Engineer: An exposed methionine sits among the strands of our target site, with tyrosines nearby. The protein is an AsnC/Lrp ligand-binding domain-containing transcription regulator from an unclassified Candidatus Bathyarchaeota, and this sequence may be just one domain of it: MVSIAYILINMDIGKGSVLTEALKEIPEIKELYNVYGIYDYVVRVEAETIDQLKYIIAKKIRPLNHIKSTLTMIAIE

The binder is a nanobody, numbered sequentially along its chain, and it starts as: QVQLVESGGGLVQAGGSLRLSCAASGITSSLLLMGWYRQAPGKERELVAGILIRYGVKYYADSVKGRFTISRDNAKNTVYLQMNSLKPEDTAVYYCAAIFIGEGAYEYWGQGTQVTVSS

Structure prediction before any mutation:
């Protein structure tokens, strides 16, 4: 049983390598893609429960330096 | 070539409805997300509604919740935006957008369709 979220991330200009390395250190991020467009990254986050998923997003991802904005879509299967 | 073609825009009275369509063609990669952005004169482009194609999970901006409905026809790689109870502040160019996953993620845009809501 897996709770899934996709997060679209905009970042501060010129900080892509720093943010990328920080995101790679988060084990619940199972896929990380550089996006060529308005957003800078798309990440897939997986957790056992929705509460754990929300915790990871709020406590591990959103506090990261250099994130300008995010859009989160939670997929529940 | 991925191409996104919007249709369904136009002029409508406040309280009216419009249905936008966006057909995606030329797909050679996994389609992750399709959605609708809008941009009013002098404002930044904002995401209005989106759908994770594989999962059917939908997103709506707070300003349109309860009034707009995004839906899909996966057989045609087409998404729709049903816009009800339209307000003058909904006036904007509406852009279809899609994110495809292959070796990387690529975001594609349509040319936009004008929606004008008069009071």
């Amino acid at each position: 049983m897996v709770s899934i979220a996709y997060i679209l991330i905009n970042m501060d200009i010129g900080k892509g390598s720093v943010l990328t390395e920080a995101l790679k250190e988060i084990p619940e991020i199972k896929e990380l893609y550089n996006v060529y467009g308005i957003y800078d990254y798309v990440v897939r986050v997986e957790a056992e429960t929705i509460d754990q998923l929300k915790y990871i997003i709020a406590k591990k991802i959103r506090p990261l330096n250099h994130i300008k904005s995010t859009l989160t879509m939670i997929a529940i299967e | 070539q991925v191409q996104l073609v919007e249709s369904g825009g136009g002029l409508v009275q406040a309280g009216g409805s419009l249905r936008l369509s966006c057909a995606a063609s030329g797909i050679t990669s996994s389609l992750l997300l399709m959605g609708w952005y809008r941009q009013a004169p002098g404002k930044e482009r904002e995401l209005v509604a989106g759908i994770l194609i594989r999962y059917g999970v939908k997103y709506y901006a707070d300003s349109v919740k309860g009034r707009f409905t995004i839906s899909r026809d996966n057989a045609k790689n087409t998404v729709y935006l049903q816009m009800n109870s339209l307000k003058p502040e909904d006036t904007a160019v509406y852009y279809c957008a899609a994110i495809f996953i292959g070796e990387g993620a690529y975001e594609y845009w349509g040319q936009g369709t004008q929606v004008t809501v008069s009071s």

Analyst: All structures and binding effects here are computed, not measured. That methionine, target Met73, meets the binder's CDR1 and CDR2 loops, while CDR3 runs along the target's stretch from Tyr33 to Ile38. Each mutant is compared with the parent, the best design so far.

Engineer: What does Y106F/E107P do in CDR3?

Analyst: Predicted affinity falls. In the parent, binder Tyr106 rests against target Tyr36, and Glu107 hydrogen-bonds to the backbones of target Tyr36 and Ile38. The mutant has no reliable pose. Proline lacks a backbone NH and could disrupt that pairing, though the loss of the tyrosine hydroxyl may also count.

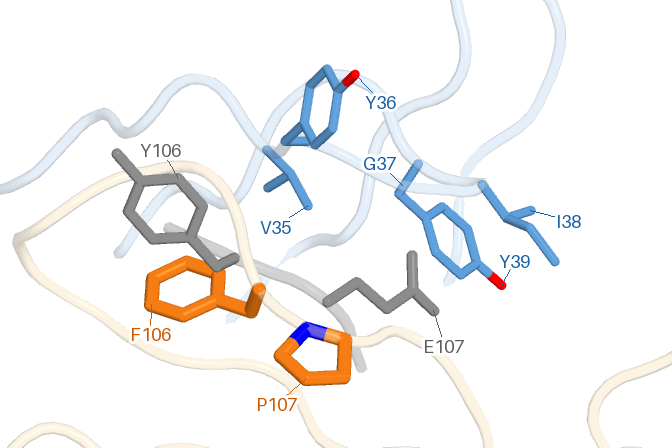
Y106F/E107P laid onto the parent's pose near target Tyr36 and Ile38, with old side chains gray, new ones orange and target residues blue. These views use one predicted model apiece and draw its polar contacts as dashes; only those that persist from model to model count as bonds in the text.

Engineer: And L33K/A105Q, in CDR1 and CDR3?

Analyst: It is predicted to bind far worse. Binder Leu33 normally covers target Met73, while Ala105 sits against target Tyr33 and Val35. The mutant cannot be placed with confidence. Long polar side chains plausibly suit neither nonpolar spot, but their effects cannot be separated.

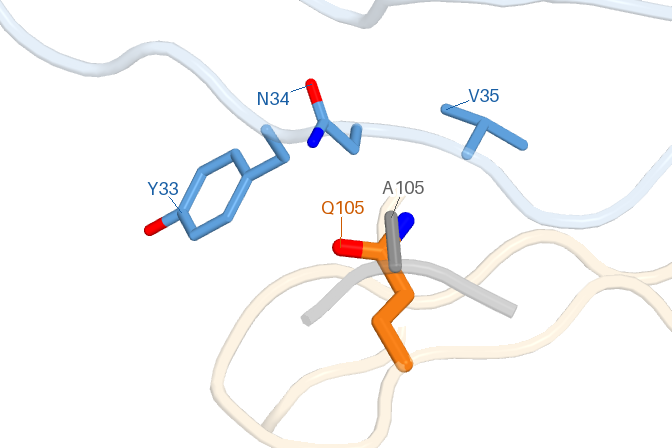
A105Q overlaid on the parent's pose, beside target Tyr33, Asn34 and Val35.

Engineer: How does G50Y/L52R fare in CDR2?

Analyst: The pair is predicted to weaken binding greatly. Binder Gly50 has no steady contact, but Leu52 lies against target Tyr6 and Met73. No trustworthy pose emerges, so I can only suspect crowding by the new ring, an unwelcome charge on a hydrophobic patch, or both.

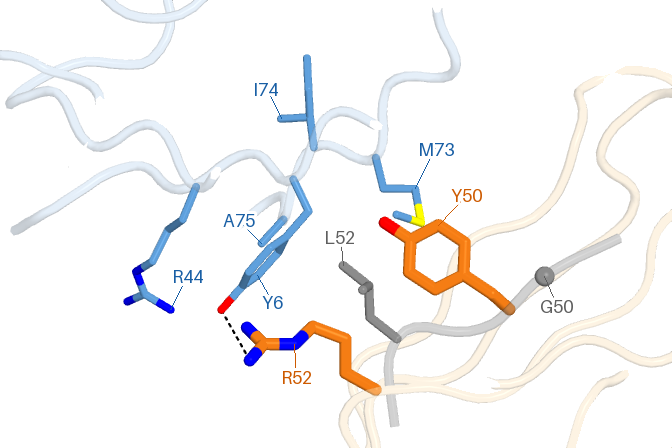
G50Y/L52R with target Tyr6, Arg44 and Met73.

Engineer: What about M34L in CDR1?

Analyst: Predicted affinity rises, and this becomes the parent. Neither side chain steadily touches the target, so the effect looks indirect, perhaps through the nanobody's core packing. Binder Leu52 shifts from target Tyr6 to Ala75, Tyr55 gains a hydrogen bond to target Tyr6, and Arg45 reaches target Ile38. Binder Ala105 loses its backbone bond to target Asn34.

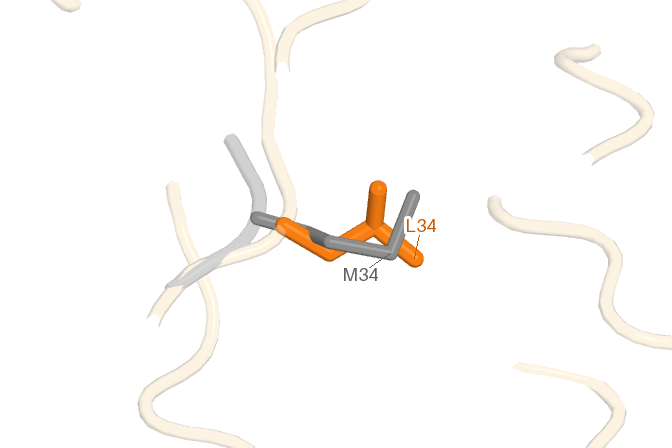
M34L, with no target residue close enough to be drawn.

Engineer: Starting from that parent, what does L52H/A105G give?

Analyst: A steep fall in predicted affinity. The parent has Leu52 on target Met73 and Ala75, and Ala105 on target Tyr33 and Val35. The mutant's placement is uncertain. Histidine brings polarity, while glycine removes a methyl group and loosens the backbone, and either could be costly.

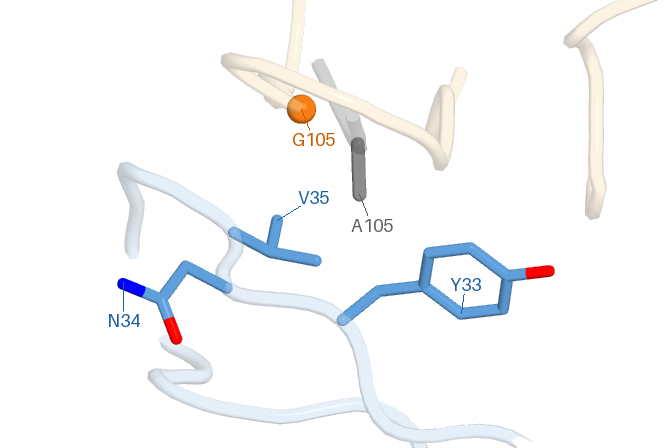
A105G beside target Tyr33, Asn34 and Val35.

Engineer: And Y59L/G102Q, in CDR2 and CDR3?

Analyst: This mutant is predicted to bind much worse. Binder Tyr59 spans target Leu71 and Met73, whereas Gly102 only grazes target Tyr33. Leucine may cover less surface than the ring, or glutamine may strain the loop. Without a dependable pose, both remain guesses.

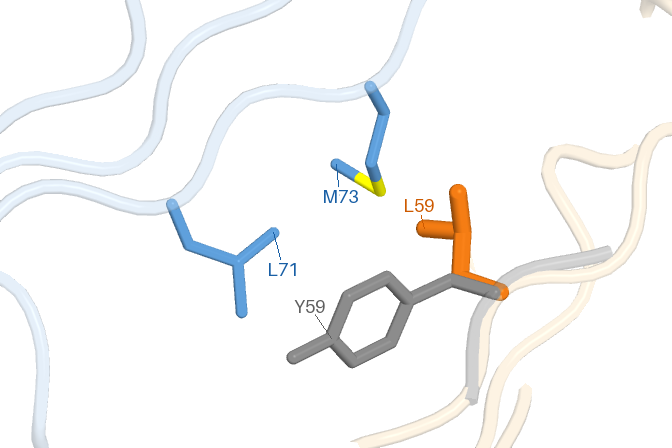
Y59L superimposed on the parent's pose, near target Leu71 and Met73.

Engineer: What happens with I101G alone?

Analyst: Predicted affinity drops sharply. Binder Ile101 nestles against target Tyr33 and Val42, and with glycine there the complex has no convincing arrangement. Since this is a lone replacement, the position clearly matters, probably because its side chain buries hydrophobic surface and steadies CDR3.

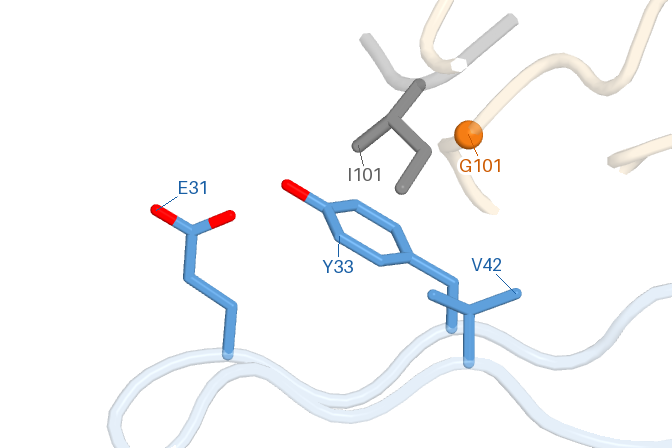
I101G with target Glu31, Tyr33 and Val42.

Engineer: How about V57L/E107M?

Analyst: Together they are predicted to weaken binding substantially. Binder Val57 touches target Ala75, and Glu107 lies on target Gly37 while bonding to the backbone of Ile38. The mutant yields no reliable pose. Leucine might be too long for its spot, but this pair alone cannot show which replacement is responsible.

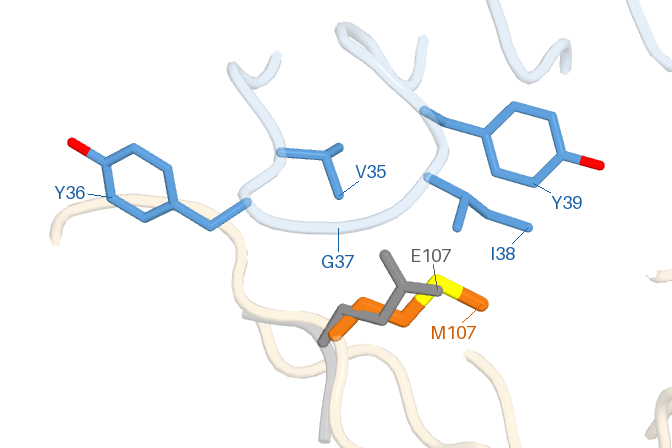
E107M beside the target stretch from Val35 to Tyr39.

Engineer: And V57S/I99L, in CDR2 and CDR3?

Analyst: This one is predicted to bind better and takes over as the parent. Binder Ser57 keeps valine's contact with target Ala75 and adds hydrogen bonds to the backbone of target Ile74 and Ala75. Binder Ile99 leans on target Leu8 beforehand, whereas Leu99 merely brushes target Leu8 and Val35. A small hydroxyl meeting exposed strand backbone is an attractive explanation, though neither replacement is tested alone.

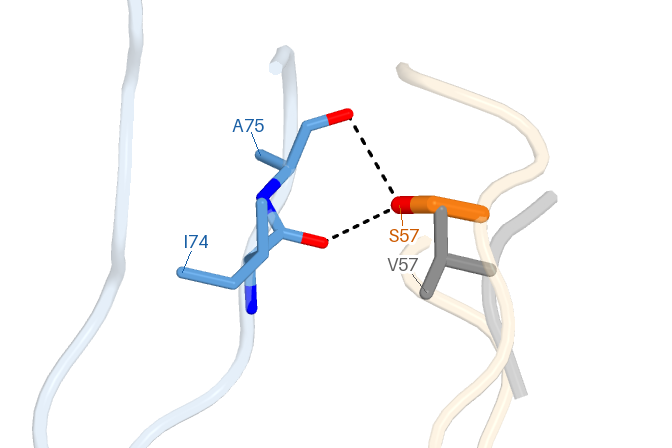
V57S next to target Ile74 and Ala75.

Engineer: What does L33I do in CDR1?

Analyst: Predicted affinity is essentially unchanged, so the parent keeps leucine. Binder Ile33 retains the contact with target Met73 and adds one with target Leu8, while Ser57 stops packing against target Ala75. The position seems to accept either branched hydrophobic shape, and an extra contact need not bring a gain.

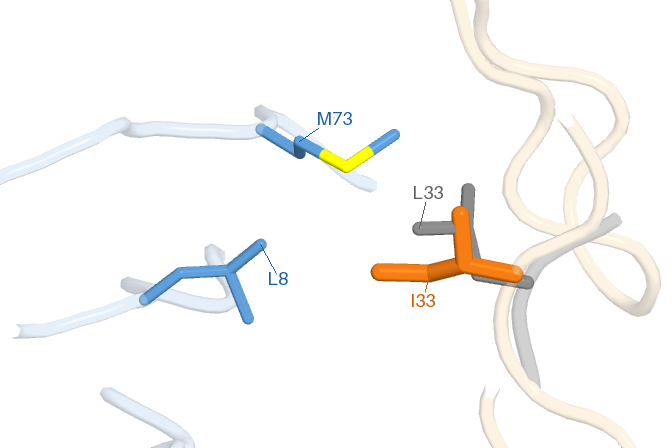
L33I with target Leu8 and Met73.

Engineer: And L52V in CDR2?

Analyst: It is predicted to bind far worse. Binder Val52 still meets target Met73 but trades Ala75 for Tyr6. Binder Tyr55 gains contact with target Ile4 yet loses its hydrogen bond to target Tyr6, and binder Arg54 comes close to the like charge of target Arg44. I infer that leucine's particular shape holds CDR2 in a favorable position.

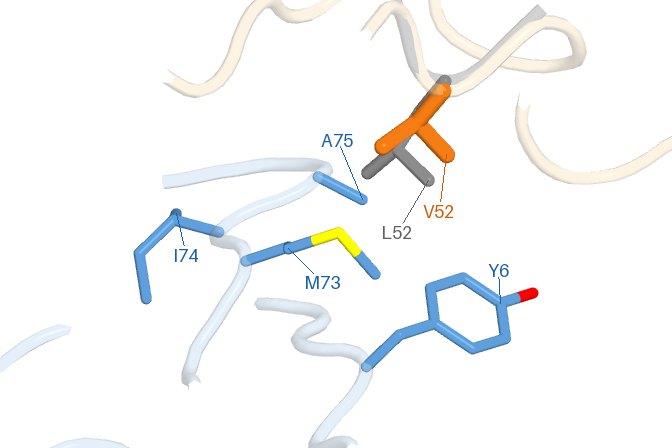
L52V among target Tyr6, Met73, Ile74 and Ala75.

Engineer: What comes of I101L/E107M, both in CDR3?

Analyst: The pair is predicted to strengthen binding, and both replacements carry forward. Binder Leu101 keeps target Tyr33 and Val42 and also reaches target Tyr6. Binder Met107 gives up glutamate's bonds to the backbones of target Tyr36 and Ile38, and lies against target Tyr39 instead. Binder Tyr37 gains a hydrogen bond to that tyrosine, Ala105 recovers its bond to target Asn34, and Arg45 leaves target Ile38.

The credit cannot be divided. Still, Met107 is evidently tolerated here, which casts suspicion on Leu57 in the earlier V57L/E107M mutant, although that one has a different parent.

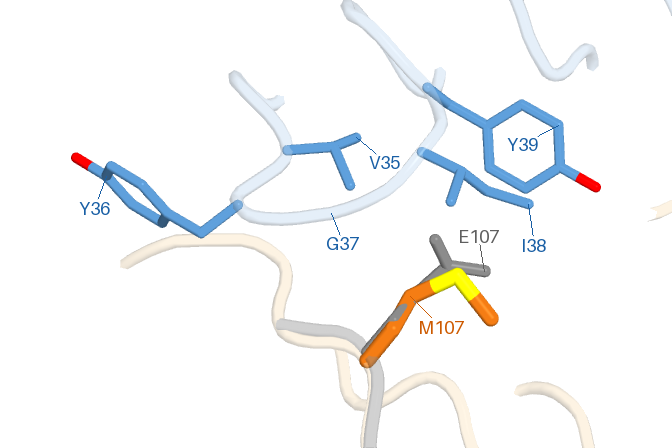
E107M with target Tyr36, Gly37, Ile38 and Tyr39.

Engineer: On this parent, how does S57N/L101F behave?

Analyst: Predicted affinity falls a long way. The parent's Ser57 bonds to the backbone of target Ile74 and Ala75, and its Leu101 fits among target Tyr6, Tyr33 and Val42. The mutant has no credible pose. Both replacements add bulk, so either could overfill a snug space despite offering similar chemistry.

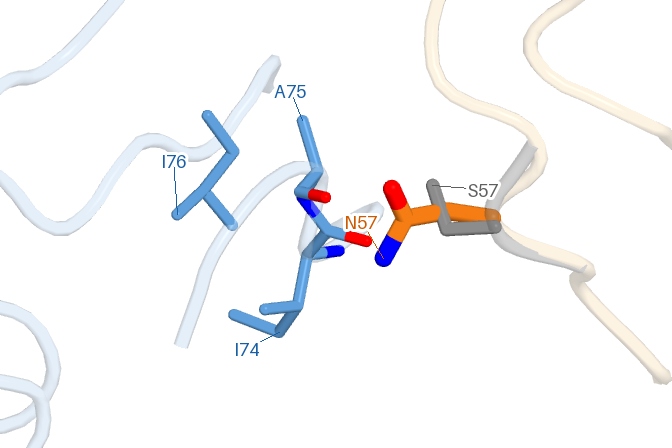
S57N laid onto the parent's pose beside target Ile74, Ala75 and Ile76.

Engineer: What about L52F/S57Y in CDR2?

Analyst: Much weaker binding is predicted. Binder Leu52 and Ser57 both touch target Ala75, with Leu52 also on target Met73, and their aromatic substitutes leave the pose unresolved. Two rings may crowd this patch, and serine's backbone bonds are probably lost. Every mutant with something larger than valine at binder position 57 has fared poorly, though always with a second replacement.

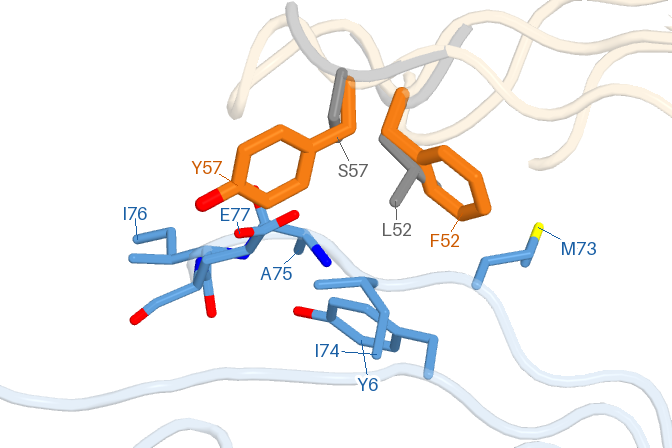
L52F/S57Y overlaid on the parent's pose near target Tyr6, Met73, Ile74 and Ala75.

Engineer: And L33Q by itself?

Analyst: It is predicted to bind worse. Binder Gln33 hardly reaches target Met73, which leucine covers. Binder Ser57 also loses its packing on target Ala75, but that happens harmlessly with isoleucine too. The likelier cause is poorer hydrophobic cover of the methionine, which also fits the result for the lysine-containing pair.

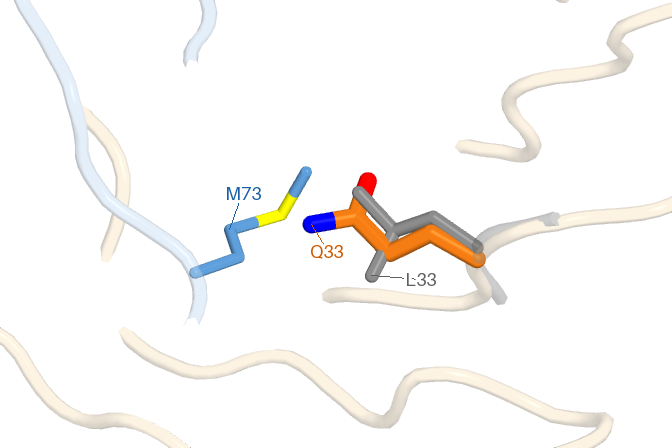
L33Q beside target Met73.

Engineer: What does M107R do?

Analyst: This replacement is predicted to weaken binding. Binder Met107 rests on target Tyr39, whereas arginine only skims target Val35, Tyr36, Ile38 and Tyr39. Binder Tyr37 also loses its hydrogen bond to target Tyr39. Arginine appears to supply neither methionine's packing nor glutamate's backbone bonds.

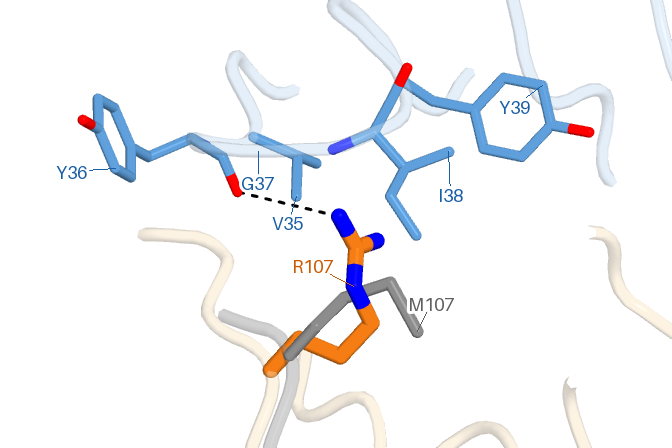
M107R along target Val35 through Tyr39.

Engineer: And G104L in CDR3?

Analyst: Predicted affinity falls steeply. Binder Gly104 lightly touches target Tyr33 and Asn34, while leucine settles against target Tyr36. Binder Ala105 gains contact with target Tyr33 but loses its backbone bond to Asn34. That bond also disappears with M34L, so the contacts do not fully explain the drop. The loop may need a backbone conformation that glycine adopts more easily.

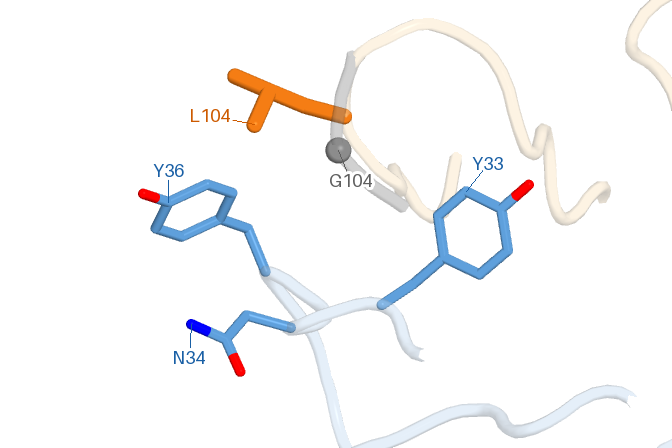
G104L with target Tyr33, Asn34 and Tyr36.

Engineer: Which design comes out best overall?

Analyst: The one carrying M34L/V57S/I99L/I101L/E107M. It is predicted to bind far better than the start, with a confidently modelled interface, and its sequence is: QVQLVESGGGLVQAGGSLRLSCAASGITSSLLLLGWYRQAPGKERELVAGILIRYGSKYYADSVKGRFTISRDNAKNTVYLQMNSLKPEDTAVYYCAALFLGEGAYMYWGQGTQVTVSS

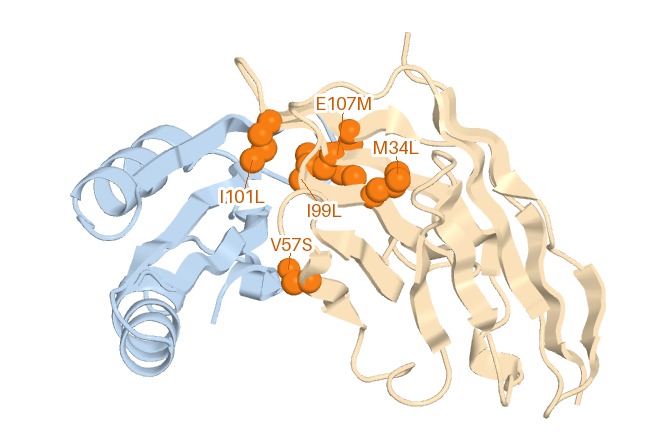
The whole final complex, with the target pale blue, the binder pale orange and side chains that differ from the start as orange spheres.

Engineer: So what does this target want from a binder?

Analyst: The predictions favor closely fitting hydrophobic side chains on its strands. Target Met73 is covered by leucine or isoleucine at binder position 33, by Leu52, where valine is a poor substitute, and by Tyr59. Binder Leu101 fills the patch formed by target Tyr6, Tyr33 and Val42, and Met107 meets target Tyr39. Leucine at binder position 34 helps without direct contact.

They also favor small residues near the target's backbone: binder Ser57 bonding to Ile74 and Ala75, and Ala105 pairing with Asn34 and Tyr36, with Gly104 beside it. Binder Tyr55 bonds to target Tyr6 and Arg44, and framework residues Tyr37, Leu47 and Trp109 complete the interface, though none of these four is varied.

Single replacements argue against glutamine at binder position 33, shortening 52, stripping the side chain from 101, leucine at 104 and arginine at 107. The paired mutants add more tentative warnings against charge or rings at 52, bulk at 57, a ring at 101, changing Ala105 or Tyr59, and proline at 107.